# Mutations at the interface between an antibody Fv and a SPOR domain

The binder, an antibody Fv, covers a surface of strands, helices and connecting loops on a SPOR domain-containing protein from Paracoccaceae. Structures and binding changes alike come from computational prediction, not laboratory measurement.

Target sequence: MQIGIFSVEANANRAVDTLKKAGVTASARKETTQGKTWWSVTATGPAPRDALLAKVKGLGFTDAYLIR

Starting design: VH: EVQLVESGGGLVQPGGSLRLSCAASGFTISSYDMHWVRQATGKGLEWVSGIDTDGYRQYPDSVKGRFTISRENAKNSLYLQMNSLRAGDTAVYYCARLTPPGIDGAREMAVWGQGTTVTVSS VL: DIQMTQSPSTLSASVGDRVTITCRASQSVLENLAWYQQKPGKAPKLLIYKITNLHSGVPSRFSGSGSGTEFTLTISSLQPDDFATYYCKQKFKITTFGQGTKVEIK

Predicted structure:
């Protein structure tokens, strides 16, 4: 599940910490595209994927979406 | 030639119901996040609903429990069912299509309709 | 809920002026802050997304900045087409617009 893409590492880390505190496994990955650095935050969890997405959006990550 | 056309606005009494429609052309409505935004005369923008590509629906507290967003893929249309209408719901209602996420992951309202007017009056 | 407060509410300016509009959030928002332009009788138009990125076709005289709870839209040299109302918008948890800033001709 894609949570968000962040331009500042501290914001990506805050997103990961918010997800952890809510019991959601999350990680941030640094990427460089077109000379600009981004941090991609992704998450997984034990719940059914629709319920996990609703939880993640309720935590504030409104652009979150499911990936295959 | 992407286009959104709202319809279904009109005059309704307080406590009444109304269903707004938004007809999409030039794209498949189920492939995009879609929102409703309203604006009272001389006032600012107020977001009133969204539905994402995964079917997750969102509402602010001001309309939660009274408004329902939905889409009908066969008709390529978005709807807003409005129940228990109040004078404060009087506004122009826009539908909007959000951008697909690029490399930055952002989704923002880049395609808008022209709006449909809802008037709630005794 | 997160409240977005814009300042000023109305701004009078001349063509060629540098215009700055401020948006304050009642609590920290992440990076999903956008700016919209609206002219009377028309639907809003997306200007800036993710604080600093210009939407396709937006002139380079527009720029965005900020972080945390305070964000700024700047028009480096105001043009006649720029007299409009500007809204900031955030989408942490729910979507919230600022109350708007009207830019008028002086």
């Amino acid at each position: 599940m894609q949570i968000g893409i962040f331009s500042v590492e501290a914001n990506a880390n805050r997103a990961v910490d918010t997800l952890k505190k809510a019991g959601v496994t999350a990680s941030a990955r640094k990427e460089t595209t077109q000379g600009k650095t981004w941090w991609s935050v992704t998450a997984t969890g034990p719940a059914p994927r629709d319920a996990l997405l609703a939880k993640v959006k309720g935590l504030g990550f409104t652009d979150a979406y499911l990936i295959r | 030639e992407v286009q959104l056309v709202e319809s279904g606005g009109g005059l309704v009494q307080p406590g009444g119901s109304l269903r707004l429609s938004c007809a999409a052309s030039g794209f498949t409505i189920s492939s995009y996040d879609m929102h409703w935004v309203r604006q009272a005369t001389g006032k600012g923008l107020e977001w009133v609903s969204g539905i994402d590509t995964d079917g997750y629906r969102q509402y602010p507290d001001s309309v939660k429990g009274r408004f329902t967003i939905s889409r009908e893929n066969a008709k390529n249309s978005l709807y807003l069912q409005m129940n228990s209408l109040r004078a404060g719901d009087t506004a122009v209602y826009y539908c909007a299509r959000l951008t697909p996420p690029g490399i930055d992951g952002a989704r923002e309202m880049a395609v808008w309709g022209q709006g449909t007017t809802v008037t709630v009056s005794s | 809920d997160i409240q977005m407060t814009q300042s000023p509410s109305t701004l009078s300016a001349s063509v060629g002026d540098r215009v700055t509009i401020t948006c304050r959030a009642s609590q920290s928002v992440l990076e999903n802050l956008a700016w919209y332009q609206q002219k009377p009788g028309k639907a809003p138009k997306l200007l800036i997304y993710k604080i600093t990125n210009l939407h396709s076709g937006v002139p380079s005289r527009f720029s965005g900045s900020g972080s945390g709870t305070e964000f700024t839209l700047t028009i480096s040299s105001l043009q006649p087409d720029d007299f409009a109302t500007y809204y900031c918008k955030q989408k942490f948890k729910i979507t919230t617009f600022g109350q708007g800033t009207k830019v008028e001709i002086k």

Numbering is sequential along each chain. Binder residues are labelled VH or VL, and all others belong to the target.

At the start, VL L30 and VL E31 rest against target F6. VL E31 also hydrogen bonds to S7, N11 and the V8 backbone, and VL K50 to the I5 backbone. VL F92 and VL K93 meet target G60. Salt bridges join VL K91 and VH R107 to target D63, and VH D52 to target K57. Each mutant is made from the best design so far, called the working design.

## 1. VH D54S

VH D54S is predicted to render the binder neither more nor less potent. The CDR-H2 aspartate lies against target L53 and L66, whereas the shorter serine only grazes L53, which suggests that this packing contributes little. The mutation is not kept.

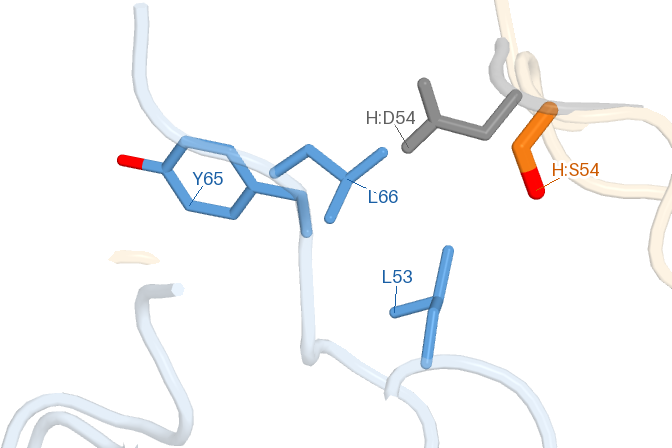
VH D54S with target L53, Y65 and L66, showing the old side chain in gray, the new one in orange and the target in blue. Dashes in these pictures mark polar contacts in a single prediction; the description keeps to bonds found in a majority of the models.

## 2. VL N32D

Computed affinity after VL N32D stands level with that of the working design, which is retained. The CDR-L1 asparagine makes marginal contact with target D63, and aspartate puts a second negative charge beside it. The positive binder residues around D63 may offset the repulsion.

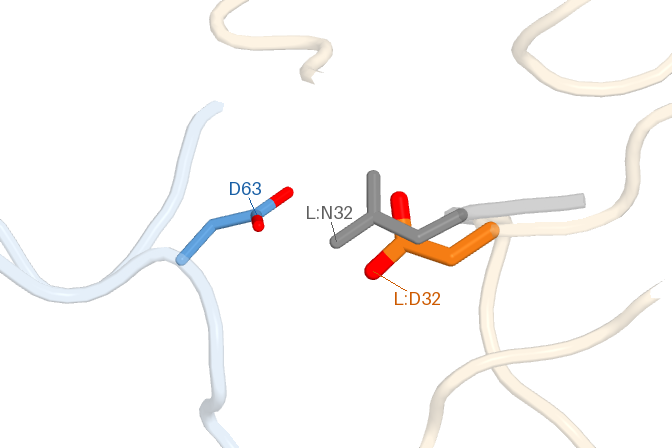
VL N32D with target D63.

## 3. VH Y56F+P101E

In the prediction, VH Y56F+P101E has no appreciable effect on binding. Phenylalanine keeps the CDR-H2 ring against target A54 and K57, so the hydroxyl appears dispensable. In CDR-H3, glutamate packs against and hydrogen bonds to target Y65, which proline only brushes, yet the pair brings no net gain and is set aside.

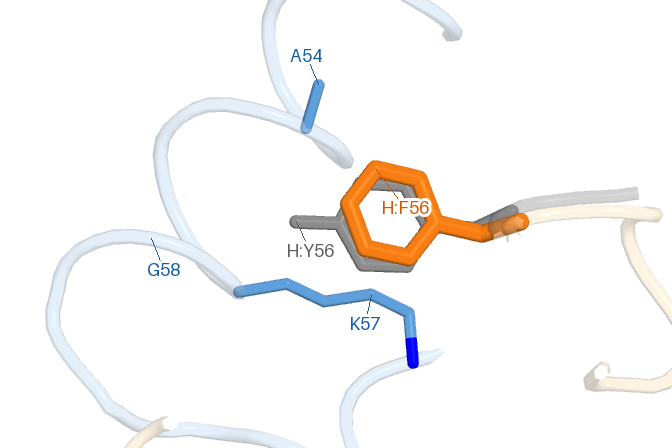
VH Y56F with target A54, K57 and G58.

## 4. VH D104V

Modelling suggests that VH D104V leaves affinity about where it was. Aspartate and valine both just reach target I5 from CDR-H3, so the nonpolar replacement probably buries little surface. VH I103 also loses its contact with target T33. The working design is unchanged.

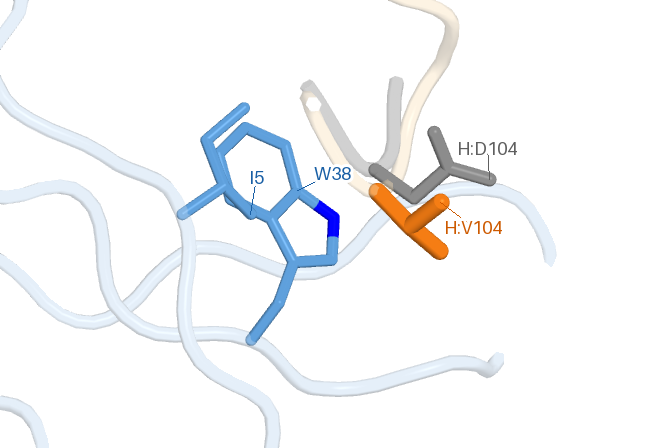
VH D104V with target I5 and W38.

## 5. VH G105V

The VH G105V form is expected to perform on a par with the working design and is not adopted. Glycine skims target I5 and D63, while valine finds no stable partner. New salt bridges, from VH D54 to target K57 and from VH D104 to target K36, bring no evident benefit.

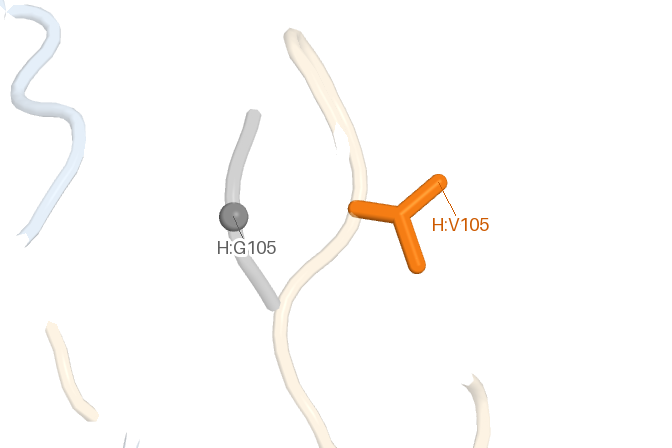
VH G105V, with the old binder laid onto the new pose and no target residue close enough to draw.

## 6. VL L30K+F92T

For VL L30K+F92T, predicted affinity is far lower than for the working design, and the pair is discarded. The leucine normally covers target F6, and the CDR-L3 phenylalanine lies over target G60. The mutant cannot be placed reliably, so its contacts are unknown. Replacing two hydrophobic groups with a charged one and a small polar one plausibly removes needed packing, but the effects cannot be separated.

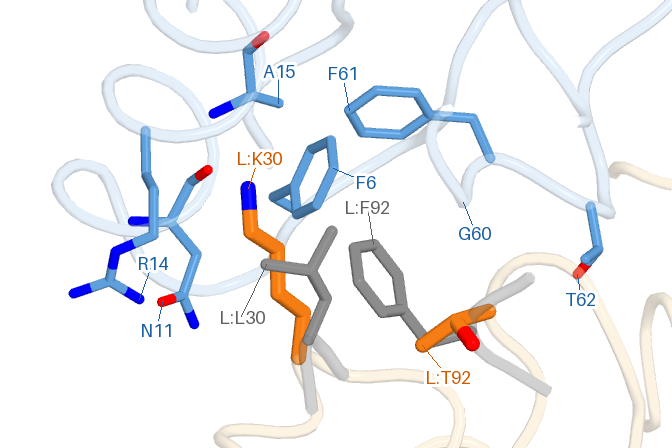
VL L30K+F92T laid onto the earlier design's pose, with target F6, N11, R14, A15, G60, F61 and T62.

## 7. VL K91F+F92Y

VL K91F+F92Y is predicted to render the binder much less potent and is dropped. In the working design, VL K91 forms a salt bridge with target D63 and hydrogen bonds through its backbone to T62. No dependable pose emerges for the mutant. Phenylalanine cannot replace the charge pairing, although the hydroxyl added to the ring that covered target G60 may also contribute.

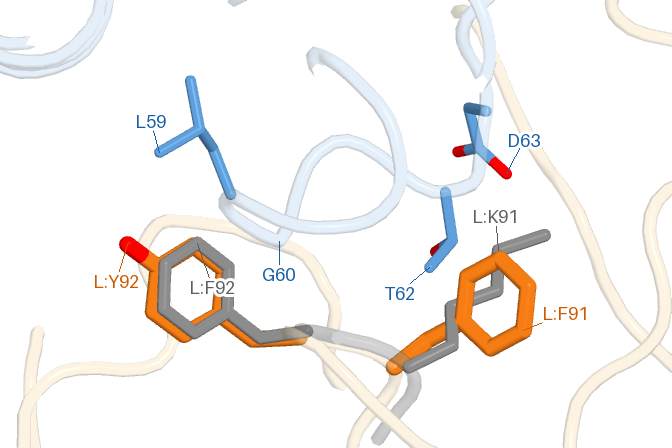
VL K91F+F92Y with target L59, G60, T62 and D63.

## 8. VH D104E + VL L30N

Modelled affinity after VH D104E + VL L30N stands below that of the working design, which is kept. The mutant's placement is uncertain. VH D104 hardly reaches target I5 and tolerates valine, so loss of the leucine against target F6 is the likelier cause, though neither mutation is tested alone.

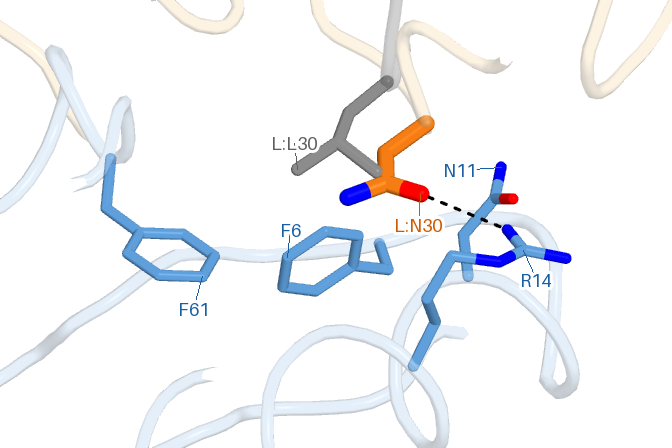
VL L30N with target F6, N11, R14 and F61.

## 9. VH D104Y

When introduced into this binder, VH D104Y has essentially no effect on predicted binding. Where aspartate only grazes target I5, tyrosine extends to K36, packing against it and forming a hydrogen bond. VH D54 also pairs with target K57. These contacts may be too exposed to add much, and the mutation is not kept.

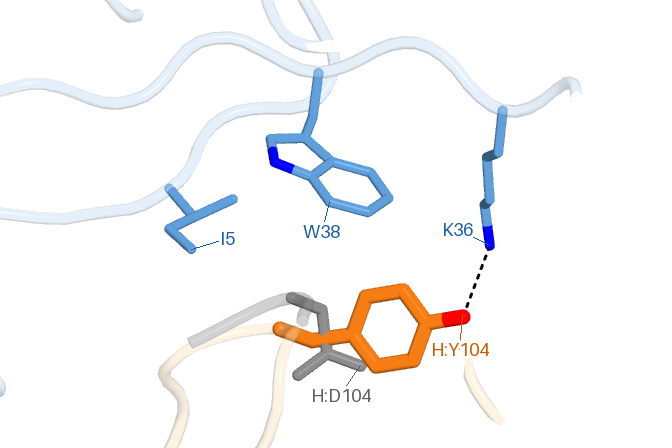
VH D104Y with target I5, K36 and W38.

## 10. VH Y56F+D104W

Modelling suggests that VH Y56F+D104W leaves affinity roughly unchanged. Phenylalanine stays against target K57 but loses A54, while tryptophan trades a marginal contact with I5 for packing against K36. A large ring at VH 104 again seems tolerated without being useful. Neither mutation is carried forward.

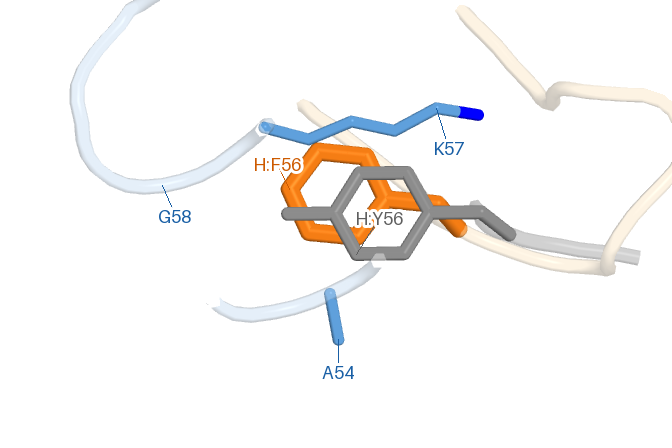
VH Y56F with target A54, K57 and G58.

## 11. VH A106T

The VH A106T form is expected to bind about as well as the working design. Both alanine and threonine sit at the fringe of target D63, and the added hydroxyl finds no target partner. Alanine stays at this CDR-H3 position.

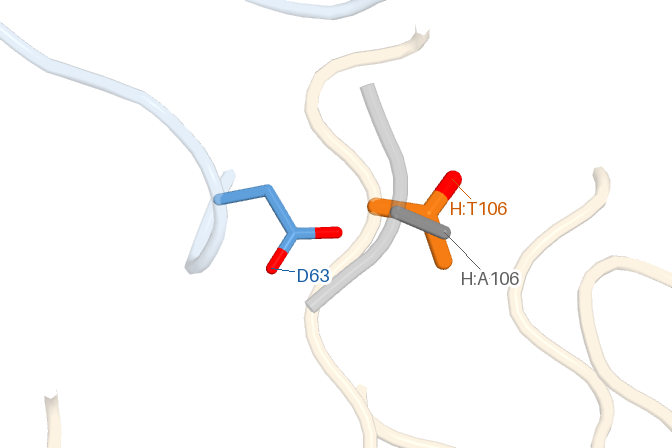
VH A106T with target D63.

## 12. VL K91E

For VL K91E, computed affinity is far lower than for the working design. The mutation reverses the charge of a salt-bridge partner of target D63, and the mutant has no reliable pose. Attraction probably gives way to repulsion. Together with mutant 7, this points to a need for positive charge here, and lysine is retained.

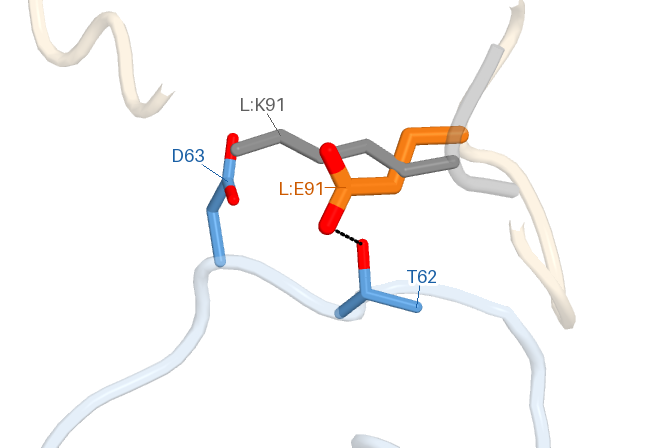
VL K91E with target T62 and D63.

## 13. VH I103D+G105R

VH I103D+G105R is predicted to make the binder neither more nor less potent. Aspartate gives up the isoleucine's packing against target T33 and only brushes I5. Arginine, like the glycine before it, scarcely reaches target D63 and forms no salt bridge. An opposite charge apparently needs suitable geometry to help. The pair is set aside.

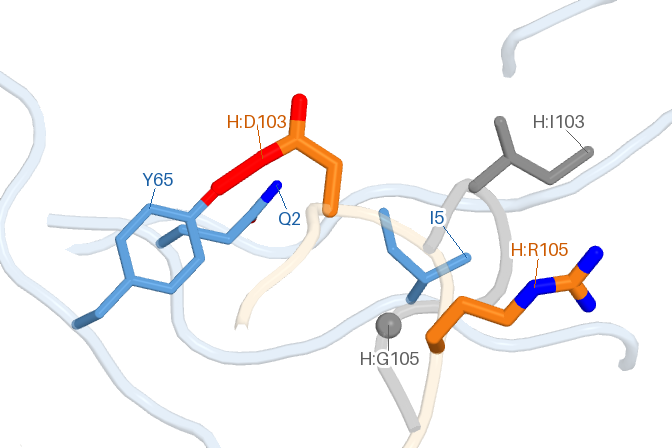
VH I103D+G105R, with the old binder laid onto the new pose, and target Q2, I5 and Y65.

## 14. VL S28V+K93G

Predicted affinity after VL S28V+K93G stands above that of the working design, and both mutations are carried forward. In CDR-L1, valine packs against target R14, which serine hardly reaches. In CDR-L3, glycine loses the lysine's packing against target G60 but keeps the hydrogen bond between their backbones, which needs no side chain.

Elsewhere, VH D54 gains a salt bridge with target K57, and VH D33 approaches the like-charged D63. VH Y56 loses contact with target A54, and VL K91 its hydrogen bond to T62. Added nonpolar packing or a more flexible loop could explain the gain, but neither mutation is isolated.

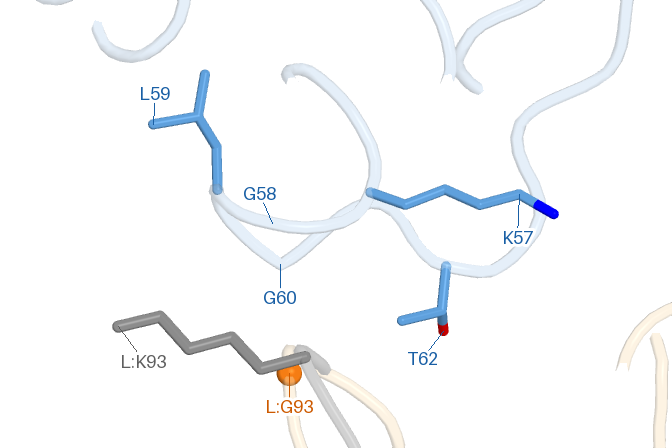
VL K93G with target K57, G58, L59, G60 and T62.

## 15. VH Y56N + VL G93F

In the prediction, VH Y56N + VL G93F severely impairs binding, and the pair is rejected. Asparagine removes the ring lying against target K57, while phenylalanine adds bulk where the binder backbone bonds to target G60. Lost packing, crowding or both could be responsible, and no trustworthy pose is available to distinguish them.

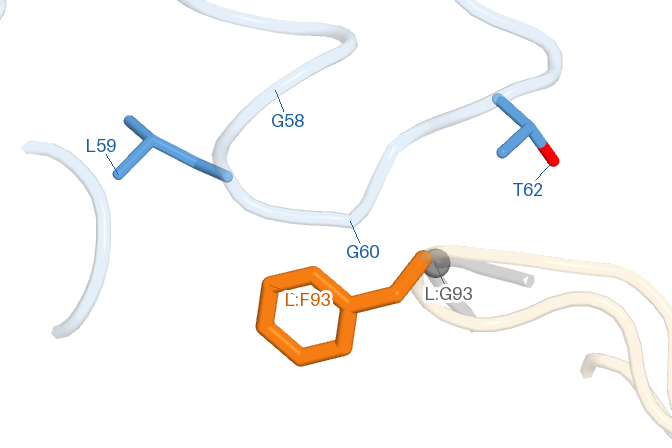
VL G93F with target G58, L59, G60 and T62.

## 16. VH Q58R+I103V

Modelling suggests that VH Q58R+I103V leaves affinity higher than before, and this mutant becomes the working design. The CDR-H2 glutamine only grazes target T62. The longer arginine packs against T62 and hydrogen bonds to its backbone, despite approaching the positive K57. Valine gives up the isoleucine's contacts with target T33 and W38 and just reaches I5.

VH R107 gains a salt bridge with target D63, and VH D33 is no longer close to that charge. VL K91 recovers its bond to T62 while losing packing against D63, and VH Y56 returns to A54. A better fit around target T62 and D63 may underlie the gain, which belongs to the pair.

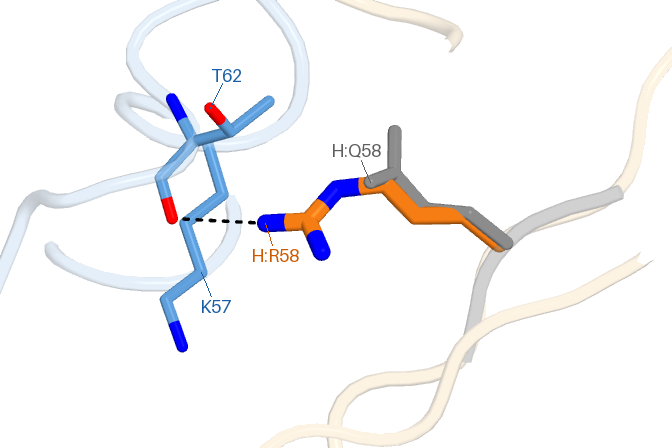
VH Q58R with target K57 and T62.

## 17. VH A106M + VL E31D

The VH A106M + VL E31D form is expected to perform worse than the working design and is not kept. Aspartate preserves the glutamate's contacts with target F6, S7, V8 and N11, while methionine loses the alanine's slight contact with D63. VH R107 loses its salt bridge to target D63, which may outweigh new contacts from VH D104 to W38 and VL N32 to D63. Which mutation is responsible remains unresolved.

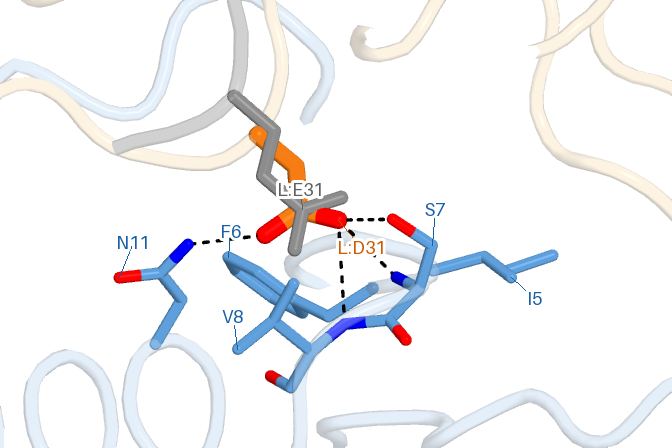
VL E31D with target I5, F6, S7, V8 and N11.

## 18. VL N32Y

For VL N32Y, predicted affinity is far higher than for the working design, and the mutation is adopted. Asparagine only skims target T62 and D63, whereas tyrosine packs against F6, F61 and D63. The VH R107 backbone also gains a hydrogen bond to D63. The ring probably fills space between the target's strand and loop, consistent with the lack of benefit from the small aspartate in mutant 2.

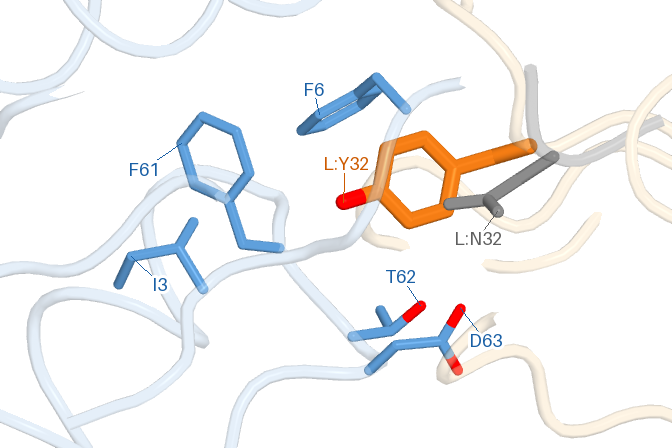
VL N32Y with target I3, F6, F61, T62 and D63.

## The final design and what the target favors

The best design overall combines VH Q58R+I103V with VL S28V+N32Y+K93G and is predicted to bind far better than the start.

Final design: VH: EVQLVESGGGLVQPGGSLRLSCAASGFTISSYDMHWVRQATGKGLEWVSGIDTDGYRRYPDSVKGRFTISRENAKNSLYLQMNSLRAGDTAVYYCARLTPPGVDGAREMAVWGQGTTVTVSS VL: DIQMTQSPSTLSASVGDRVTITCRASQVVLEYLAWYQQKPGKAPKLLIYKITNLHSGVPSRFSGSGSGTEFTLTISSLQPDDFATYYCKQKFGITTFGQGTKVEIK

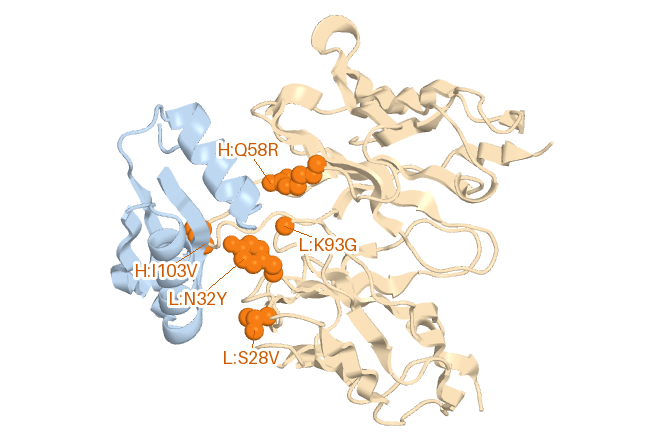
The whole final complex, with the target in pale blue, the binder in pale orange and side chains that differ from the start as orange spheres.

The predictions favor hydrophobic and aromatic cover around target F6, F61 and G60. Tyrosine at VL 32 has the clearest support, while VL V28, VL L30 and VL F92 are supported only by paired mutations. Next to this patch, VL E31 supplies hydrogen bonds to target S7, V8 and N11.

At target T62 and D63, they favor well-placed positive side chains, above all VL K91, accompanied by VH R107 and VH R58. Target K57 is met by the acidic VH D52 and VH D54 and by a ring at VH 56, either tyrosine or phenylalanine. At VL 93, glycine suffices for the backbone bond to target G60.

The clearest change to avoid is charge reversal at VL 91. Paired mutants also caution against polar residues at VL 30, VL 92 or VH 56 in place of the existing packing groups, a ring at VL 93, and the combination VH A106M + VL E31D. Extra bulk or charge at VH 104 to 106 offers no predicted gain.